Designing an antibody Fv against a Flammeovirga sorting-domain protein

The target was a T9SS type A sorting domain-containing protein from Flammeovirga, possibly just one domain of it.

Target sequence: MLLKKIKRSKKKNTSQNKWMVYPTLVYDITKIHTPLPTDKFSICIKCINDKIIFESEGCGITDINMSKFDKGIYNIYIHYKGGQYYSRVLKR

Starting Fv: VH: QVQLVQSGAEVKKPGASVKVSCKASGYTFTDYSISWVRQAPGQGLEWMGVINSDNNANYAQKLQGRVTMTTDTSTSTAYMELRSLRSDDTAVYYCARLSKIGFDVWGQGTTVTVSS VL: DIQMTQSPSSLSASVGDRVTITCRASEDINAILSWYQQKPGKAPKLLIYAADDLQTGVPSRFSGSGSGTDFTLTISSLQPEDFATYYCQQLWSNYTFGQGTKLEIK

A model of the two together, with the target as the first chain:
């Protein structure tokens, strides 16, 4: 995976109609926010060293349970029709 | 015991290239990335780039085009090559292991001097 | 790139003093910030990760705090061995360092 292509600018969320991951400081649950409730996506969570540790699919706003994840830094990749979004998160 | 051991000091002329090695031991090399950081005399730390064991690298924008980082998993060794050297590339070059918590293990540093 | 600005650039303090060093990010970095100690002629040493978590083996007089853009490293009772330069580093987008804070013991 090309590190440069996966480090997209993370949006400071003031908009309700964009793809995002929130919160990015995660104790248990983070959410995938979709522009439309019918938007489908796949998700891949990697450790900061690029190891895949979680994969799933979703539609609309979806809870991602990270309660069993080790403390540390993770990259969350969202693939949807026509694009990709990603965010770095800190699991506490 | 987790350890990063770097190659020895180098003296180069402007326009040359330098390649510094960083040999890892005491952990599974392919589970972590290696980052390179340099420090000019009397100056602060400057992040140069990071490379994973699949040889995917991300470089600091300032160095894009002049730096190449590679790994050899068979020897658990990371390499950093800096080309078209200038006098302001004189620095101590460090490798560091990138973990989930940050740069938790550092090499001893390699002094590179670029002088006419 | 995210710029990290440390304050002060240098300071002198006495053994036993409480010392505070600050770090400001040019944009929100969550709490994905580390602190390092570097003594002359040595590689940096990780002290604090995730803004406030102590690395194994680091004395409890060191503590970190902050989130978003403003972060603080505190040494509650300065010891002679704490003479060093301290660096913050963001790990939110790439891995840039602050310019350093040189701490001198009076």
């Amino acid at each position: 995976m090309l590190l440069k292509k996966i480090k997209r600018s993370k949006k400071k969320n003031t908009s309700q109609n964009k793809w995002m991951v929130y919160p990015t400081l995660v104790y248990d649950i983070t959410k995938i926010h979709t522009p439309l409730p019918t938007d489908k996506f796949s998700i891949c969570i990697k450790c900061i060293n690029d190891k895949i540790i979680f994969e799933s699919e979703g539609c609309g706003i979806t809870d991602i349970n990270m309660s069993k994840f080790d403390k540390g830094i993770y990259n969350i990749y969202i693939h949807y029709k026509g694009g990709q979004y990603y965010s770095r998160v800190l699991k506490r | 015991q987790v350890q990063l051991v770097q190659s020895g000091a180098e003296v180069k002329k402007p326009g040359a290239s330098v390649k510094v090695s960083c040999k890892a031991s005491g952990y599974t090399f392919t589970d972590y990335s290696i980052s390179w950081v340099r420090q000019a005399p009397g100056q602060g730390l400057e992040w140069m780039g990071v490379i994973n064991s699949d040889n995917n690298a991300n470089y600091a924008q300032k160095l894009q085009g002049r730096v190449t980082m590679t790994t050899d998993t068979s020897t658990s060794t990371a390499y950093m090559e800096l080309r078209s050297l200038r006098s302001d590339d004189t620095a101590v070059y460090y490798c560091a292991r990138l973990s989930k918590i940050g740069f938790d293990v550092w090499g001893q540093g390699t002094t590179v001097t670029v002088s006419s | 790139d995210i710029q990290m600005t440390q304050s002060p650039s240098s300071l002198s303090a006495s053994v036993g003093d409480r010392v505070t060093i600050t770090c400001r990010a040019s944009e929100d970095i969550n709490a994905i910030l580390s602190w390092y100690q570097q003594k002359p002629g040595k590689a940096p040493k990780l002290l604090i990760y995730a803004a406030d978590d102590l690395q194994t083996g680091v004395p409890s007089r060191f503590s970190g705090s902050g989130s978003g853009t403003d972060f603080t490293l505190t040494i509650s009772s300065l010891q002679p061995e704490d003479f060093a330069t301290y660096y913050c580093q963001q790990l939110w987008s790439n891995y840039t360092f602050g310019q350093g804070t040189k701490l001198e013991i009076k």

The site combined strands and loops. Hydrophobic I48, I73 and L90 were accompanied by polar T24, N49 and D50 and basic K71, R88 and R92. Target residues carry no prefix here, while H: and L: mark the binder's heavy and light chains, each numbered sequentially. All structures and outcomes were model predictions, and experiments might show different effects.

In the starting design, which served as the first working design, H:L98 and L:Y95 lay against I48, L:I32 and L:L91 against I73, and L:A50 against L90. L:D52 and L:D53 formed salt bridges with R92 and K71, while H:D31, H:N52 and L:N30 hydrogen-bonded to N49, D50 and T24, respectively.

The first design changed W to R at position L:92 and N to G at L:94, and computed against the working design, the outcome was negative for binding. L:W92, in the third light-chain loop, had rested on T24 and R88. The arginine gave that up for a hydrogen bond to the R88 backbone, and L:I32 also lost its packing on R88. The glycine only grazed R88, where the asparagine had made no lasting contact. Trading an aromatic face for a positive charge beside a target arginine was a plausible cost, though the changes were not tested separately.

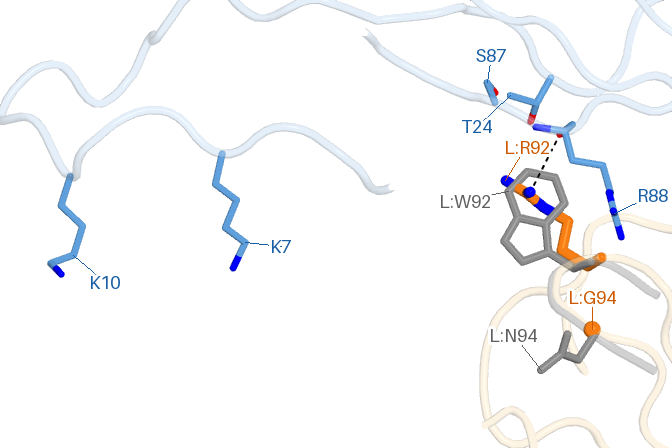
W to R at L:92 and N to G at L:94 near T24 and R88, with old side chains gray, new ones orange and target residues blue. These views use one predicted model apiece and draw its polar contacts as dashes; a bond that most other predictions lack is treated as absent in the text.

With D to G at position H:31, A to P at L:31 and L to N at L:91, the complex was predicted to weaken sharply. No reliable pose emerged, so the new contacts were unknown. Previously the H:D31 backbone had bonded to N49, L:A31 had brushed L90 and R92, and L:L91 had covered I73 while its backbone bonded to R88. A polar asparagine may have suited I73 poorly, but the glycine and proline could also have disturbed their loops.

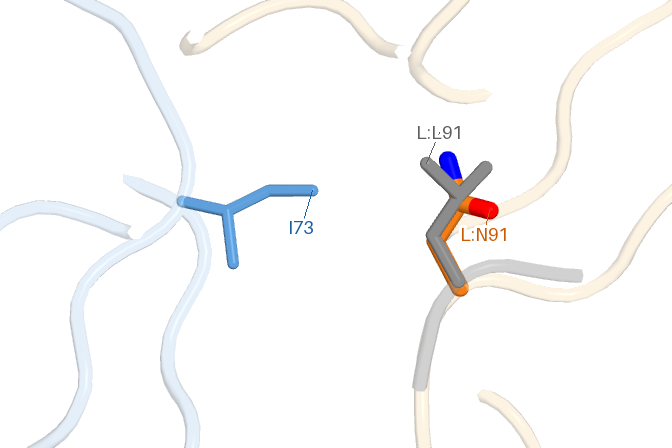
L to N at L:91, shown with target I73.

In terms of predicted binding, S to A at position H:33, D to S at L:53 and N to D at L:94 made the binder inferior to the working design. The alanine settled against N49, which the serine had only skimmed, and L:94 still had no steady contact. Replacing L:D53 in the second light-chain loop removed the salt bridge to K71. That lost charge pair was the most visible explanation, although it was not isolated.

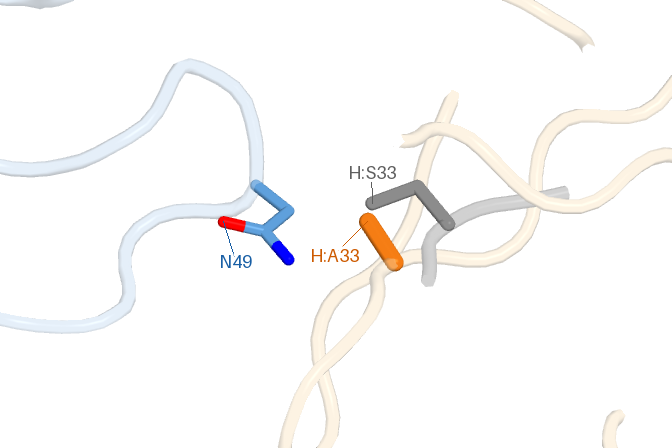
S to A at H:33, shown with target N49.

The next design carried Y to F at position H:32, and its modelled binding was on par with the working design's. Either ring in this first heavy-chain loop made only glancing contact with N49, so the hydroxyl appeared to contribute little. The tyrosine stayed.

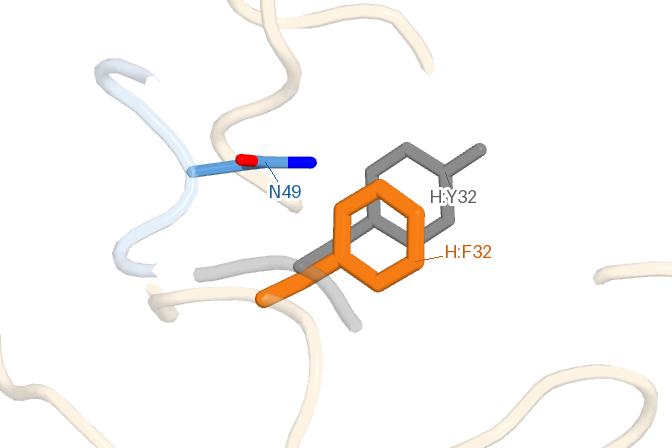
Y to F at H:32, shown with target N49.

Once L to F was made at position L:91, the binder was expected to grip the target far more loosely. The phenylalanine kept the I73 packing and the backbone bond to R88, and even reached I48, so the contacts did not explain the drop. A rigid, bulkier ring may have fitted badly where a branched leucine sat comfortably.

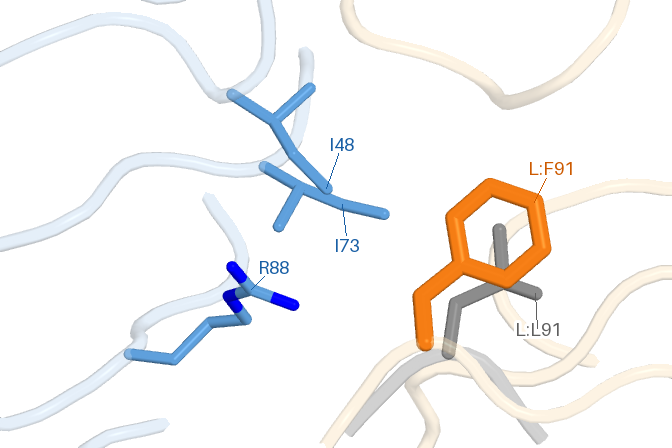
L to F at L:91, shown with target I48, I73 and R88.

N to I at position H:56, L to M at H:98 and A to V at L:31 were computed together and came out negative for binding. H:N56, in the second heavy-chain loop, had lain against M1 and bonded to its backbone. Isoleucine has no side-chain group for such a bond, and it lost the packing too. The methionine still met I48, and the valine added only a faint touch on L25, while neighboring L:I32 lost its hold on R88. Either loss could have mattered.

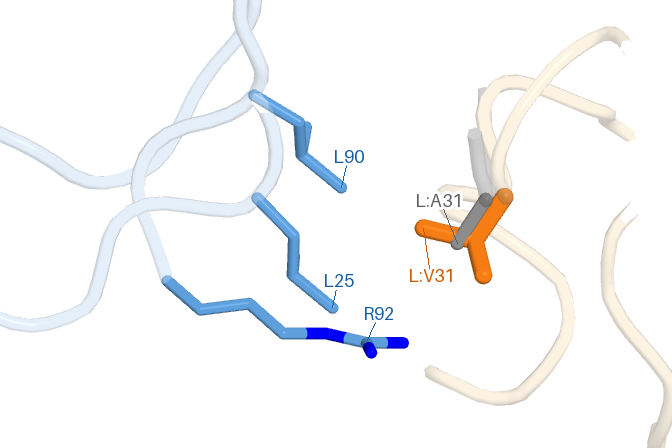
A to V at L:31, shown with target L25, L90 and R92.

Owing to K to F at position H:100, in the third heavy-chain loop, the modelled complex weakened greatly. The ring lay against K71 and G72 and preserved the lysine's backbone-to-backbone bond with I73. However, the pose shifted, breaking the bond from H:N52 to D50 and the salt bridge from L:D53 to K71. Accommodating the ring apparently cost polar contacts in both chains.

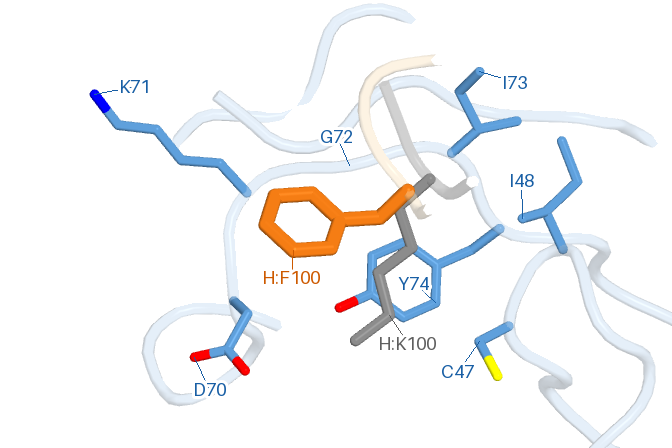
K to F at H:100, shown with target residues including K71, G72 and I73.

For predicted binding, S to A at position H:99 with L to K at L:91 left the binder far inferior to the working design. The model again found no trustworthy pose. H:S99 had only brushed I48, which made a charged lysine beside hydrophobic I73 and basic R88 the likelier culprit. Polar, aromatic and charged replacements for L:L91 had now all appeared in much poorer designs, though only the aromatic one was tested alone.

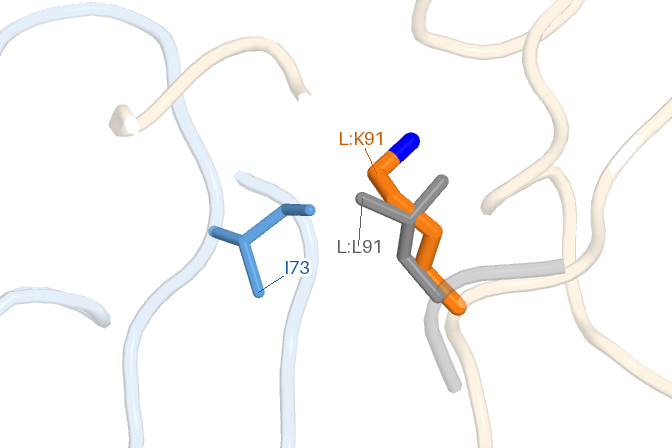
L to K at L:91, shown with target I73.

Another design combined I to L at position L:32 with A to W at L:50, and its computed binding was stronger than the working design's. The leucine retained contact with I73, R88 and L90. The tryptophan kept the alanine's L90 packing and backbone bond to R92, and extended over K71 and G72. The pose shifted, L:D53 switched its salt bridge from K71 to R92, and H:K100 lost its backbone bond to I73. The broad ring probably covered surface that alanine could not reach, but credit belonged to the pair. Both changes entered the working design.

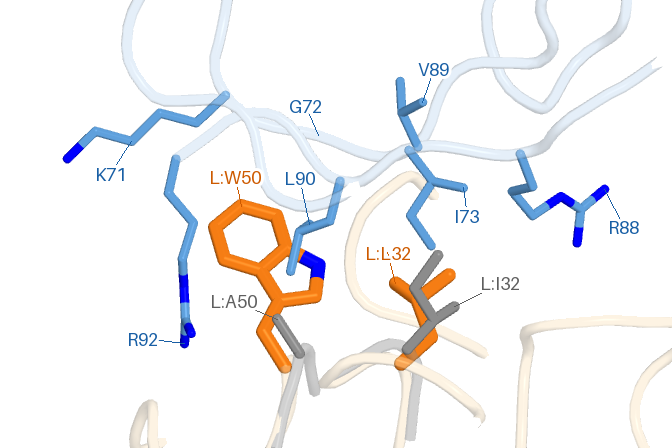
I to L at L:32 and A to W at L:50, shown with target K71, G72, I73, R88, L90 and R92.

Once K to N was made at position H:100, the binder was predicted to grip more tightly. In the shifted pose, the lysine had been only loosely near I48, K71, G72 and I73. The asparagine fitted against G72 and hydrogen-bonded to the I73 backbone. Alongside the phenylalanine result, obtained in the earlier pose, this suggested that the spot suited a compact polar group better than a long or bulky one. The change was carried forward.

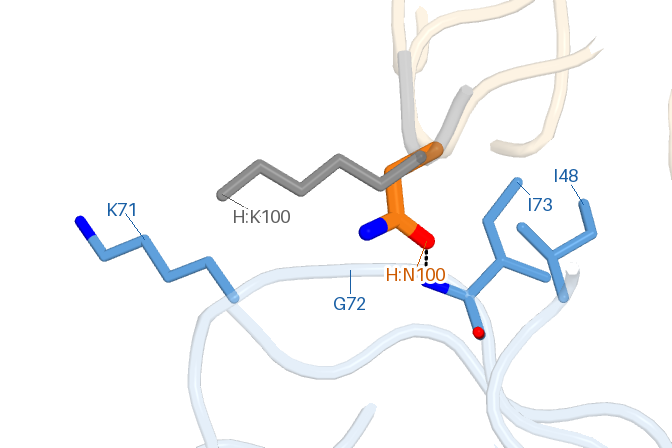
K to N at H:100, shown with target I48, K71, G72 and I73.

Computed against that working design, S to W at position H:99, D to E at H:104 and L to R at L:54 were together positive for binding. The tryptophan lay across I48 and N49, where serine had scarcely reached I48. Neither of the other positions made steady target contact before or after. Added coverage of the I48 loop was the simplest explanation, though indirect effects could not be excluded. All three changes were kept.

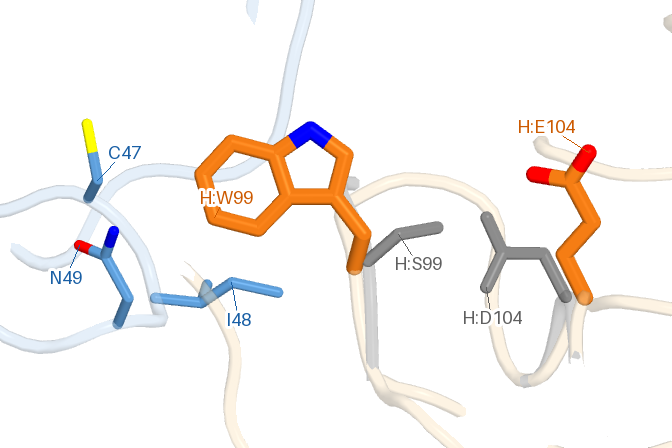
S to W at H:99 and D to E at H:104, with the old binder laid onto the new pose near target C47, I48 and N49.

With N to V at position L:30 and Q to A at L:55, the predicted complex held about as before. L:N30, in the first light-chain loop, had bonded to the side chain and backbone of T24 and leaned on L25. Valine replaced the hydrogen bonding with packing on T24 and still met L25, perhaps an even exchange. Position L:55 had no stable contact either way. Neither change was adopted.

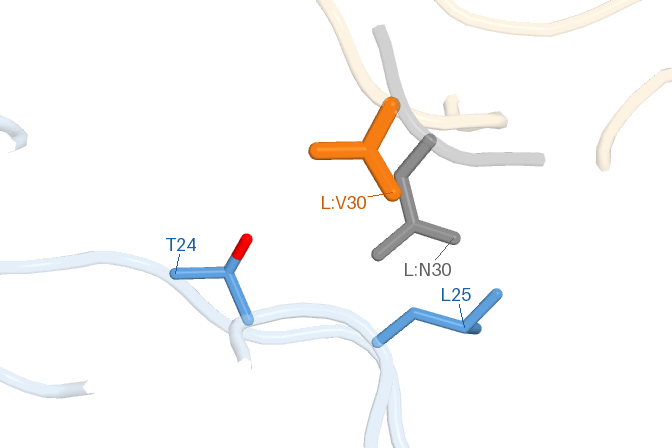
N to V at L:30, shown with target T24 and L25.

In terms of expected binding, N to T at position H:52 put the binder on par with the working design. The asparagine had rested on target L2 and bonded to D50, whereas the shorter threonine only skimmed N49 and D50. Meanwhile H:N56 took up a bond to D50 and H:W99 reached C47, which may have compensated. The asparagine was retained.

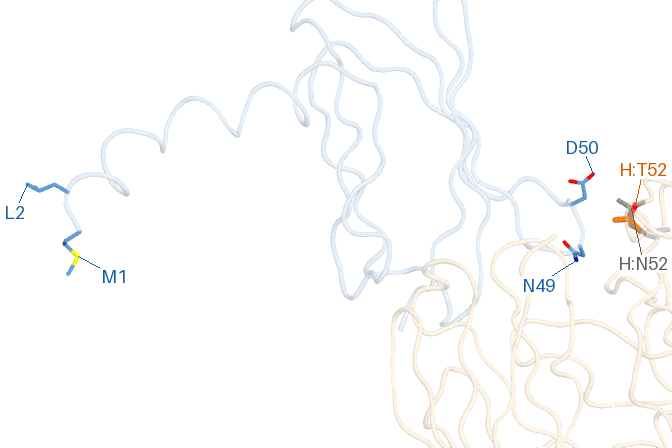
N to T at H:52, shown with target M1, L2, N49 and D50.

A design with D to S at position H:54 was assessed, and its modelled binding roughly matched the working design's. Neither residue engaged the target steadily, so the charge there seemed unimportant. The working design was unchanged.

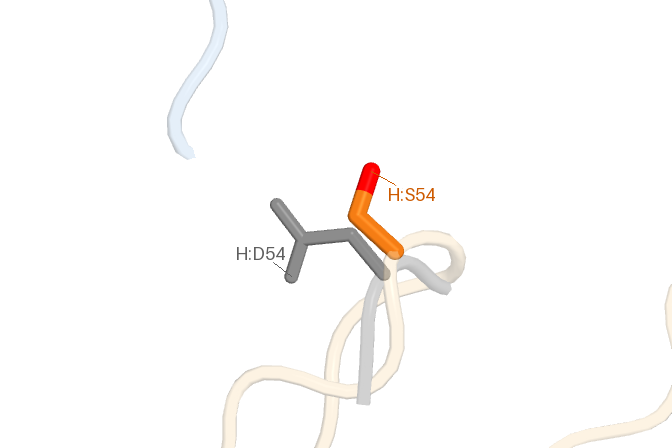
D to S at H:54, with no target residue close enough to be drawn.

Once N to T at position H:52 and D to S at H:54 were combined with A to P at H:57, the binder was expected to grip about as tightly as the working design. The threonine again gave up the hold on L2 and the bond to D50, and the other positions remained without steady contact. This loop appeared tolerant of these changes, but none was kept.

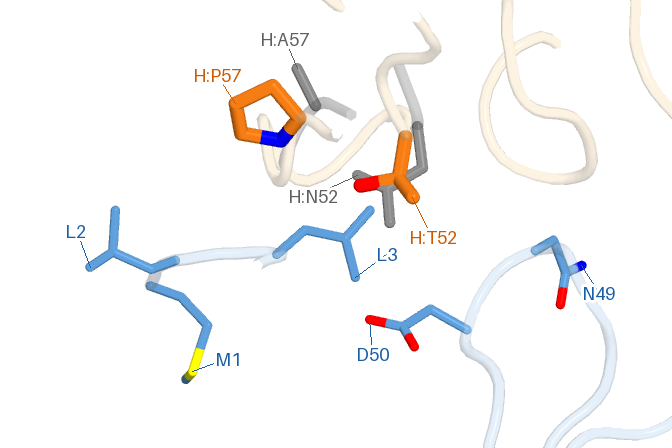
N to T at H:52 and A to P at H:57, shown with target M1, L2, L3, N49 and D50.

The best design overall therefore carried H:W99, H:N100, H:E104, L:L32, L:W50 and L:R54. Its predicted binding was far better than the start's, and its interface was modelled with confidence.

Final Fv: VH: QVQLVQSGAEVKKPGASVKVSCKASGYTFTDYSISWVRQAPGQGLEWMGVINSDNNANYAQKLQGRVTMTTDTSTSTAYMELRSLRSDDTAVYYCARLWNIGFEVWGQGTTVTVSS VL: DIQMTQSPSSLSASVGDRVTITCRASEDINALLSWYQQKPGKAPKLLIYWADDRQTGVPSRFSGSGSGTDFTLTISSLQPEDFATYYCQQLWSNYTFGQGTKLEIK

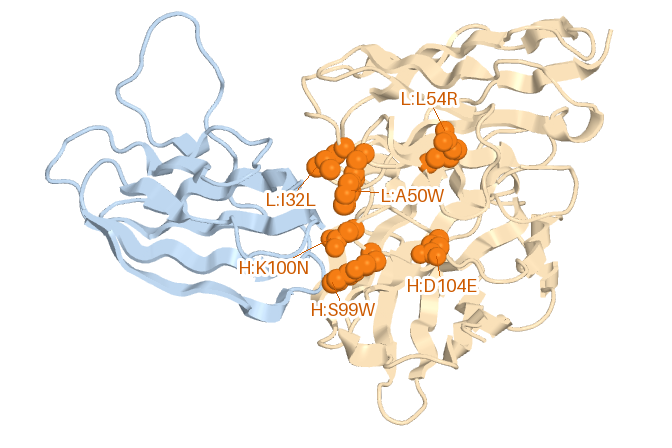
The whole final complex, with the target pale blue, the binder pale orange and side chains that differ from the start as orange spheres.

The predictions favored a binder that covered I48, I73 and L90 with well-fitted hydrophobic side chains. The preferred design had leucines at H:98, L:32 and L:91, with tryptophans at H:99 over I48 and N49, at L:50 over K71, G72 and L90, and at L:92 against T24 and R88. A small polar asparagine at H:100 suited the I73 backbone, and acidic groups complemented basic residues, with L:D52 and L:D53 meeting R92 and H:D31 meeting K51. Positions H:32, H:52, H:54, H:57, L:30 and L:55 tolerated the replacements tried.

The models argued most clearly against phenylalanine at L:91 or H:100. Less certainly, because those changes came in groups, they discouraged polar or charged residues at L:91, arginine at L:92, and removing the acid at L:53 or the amide at H:56.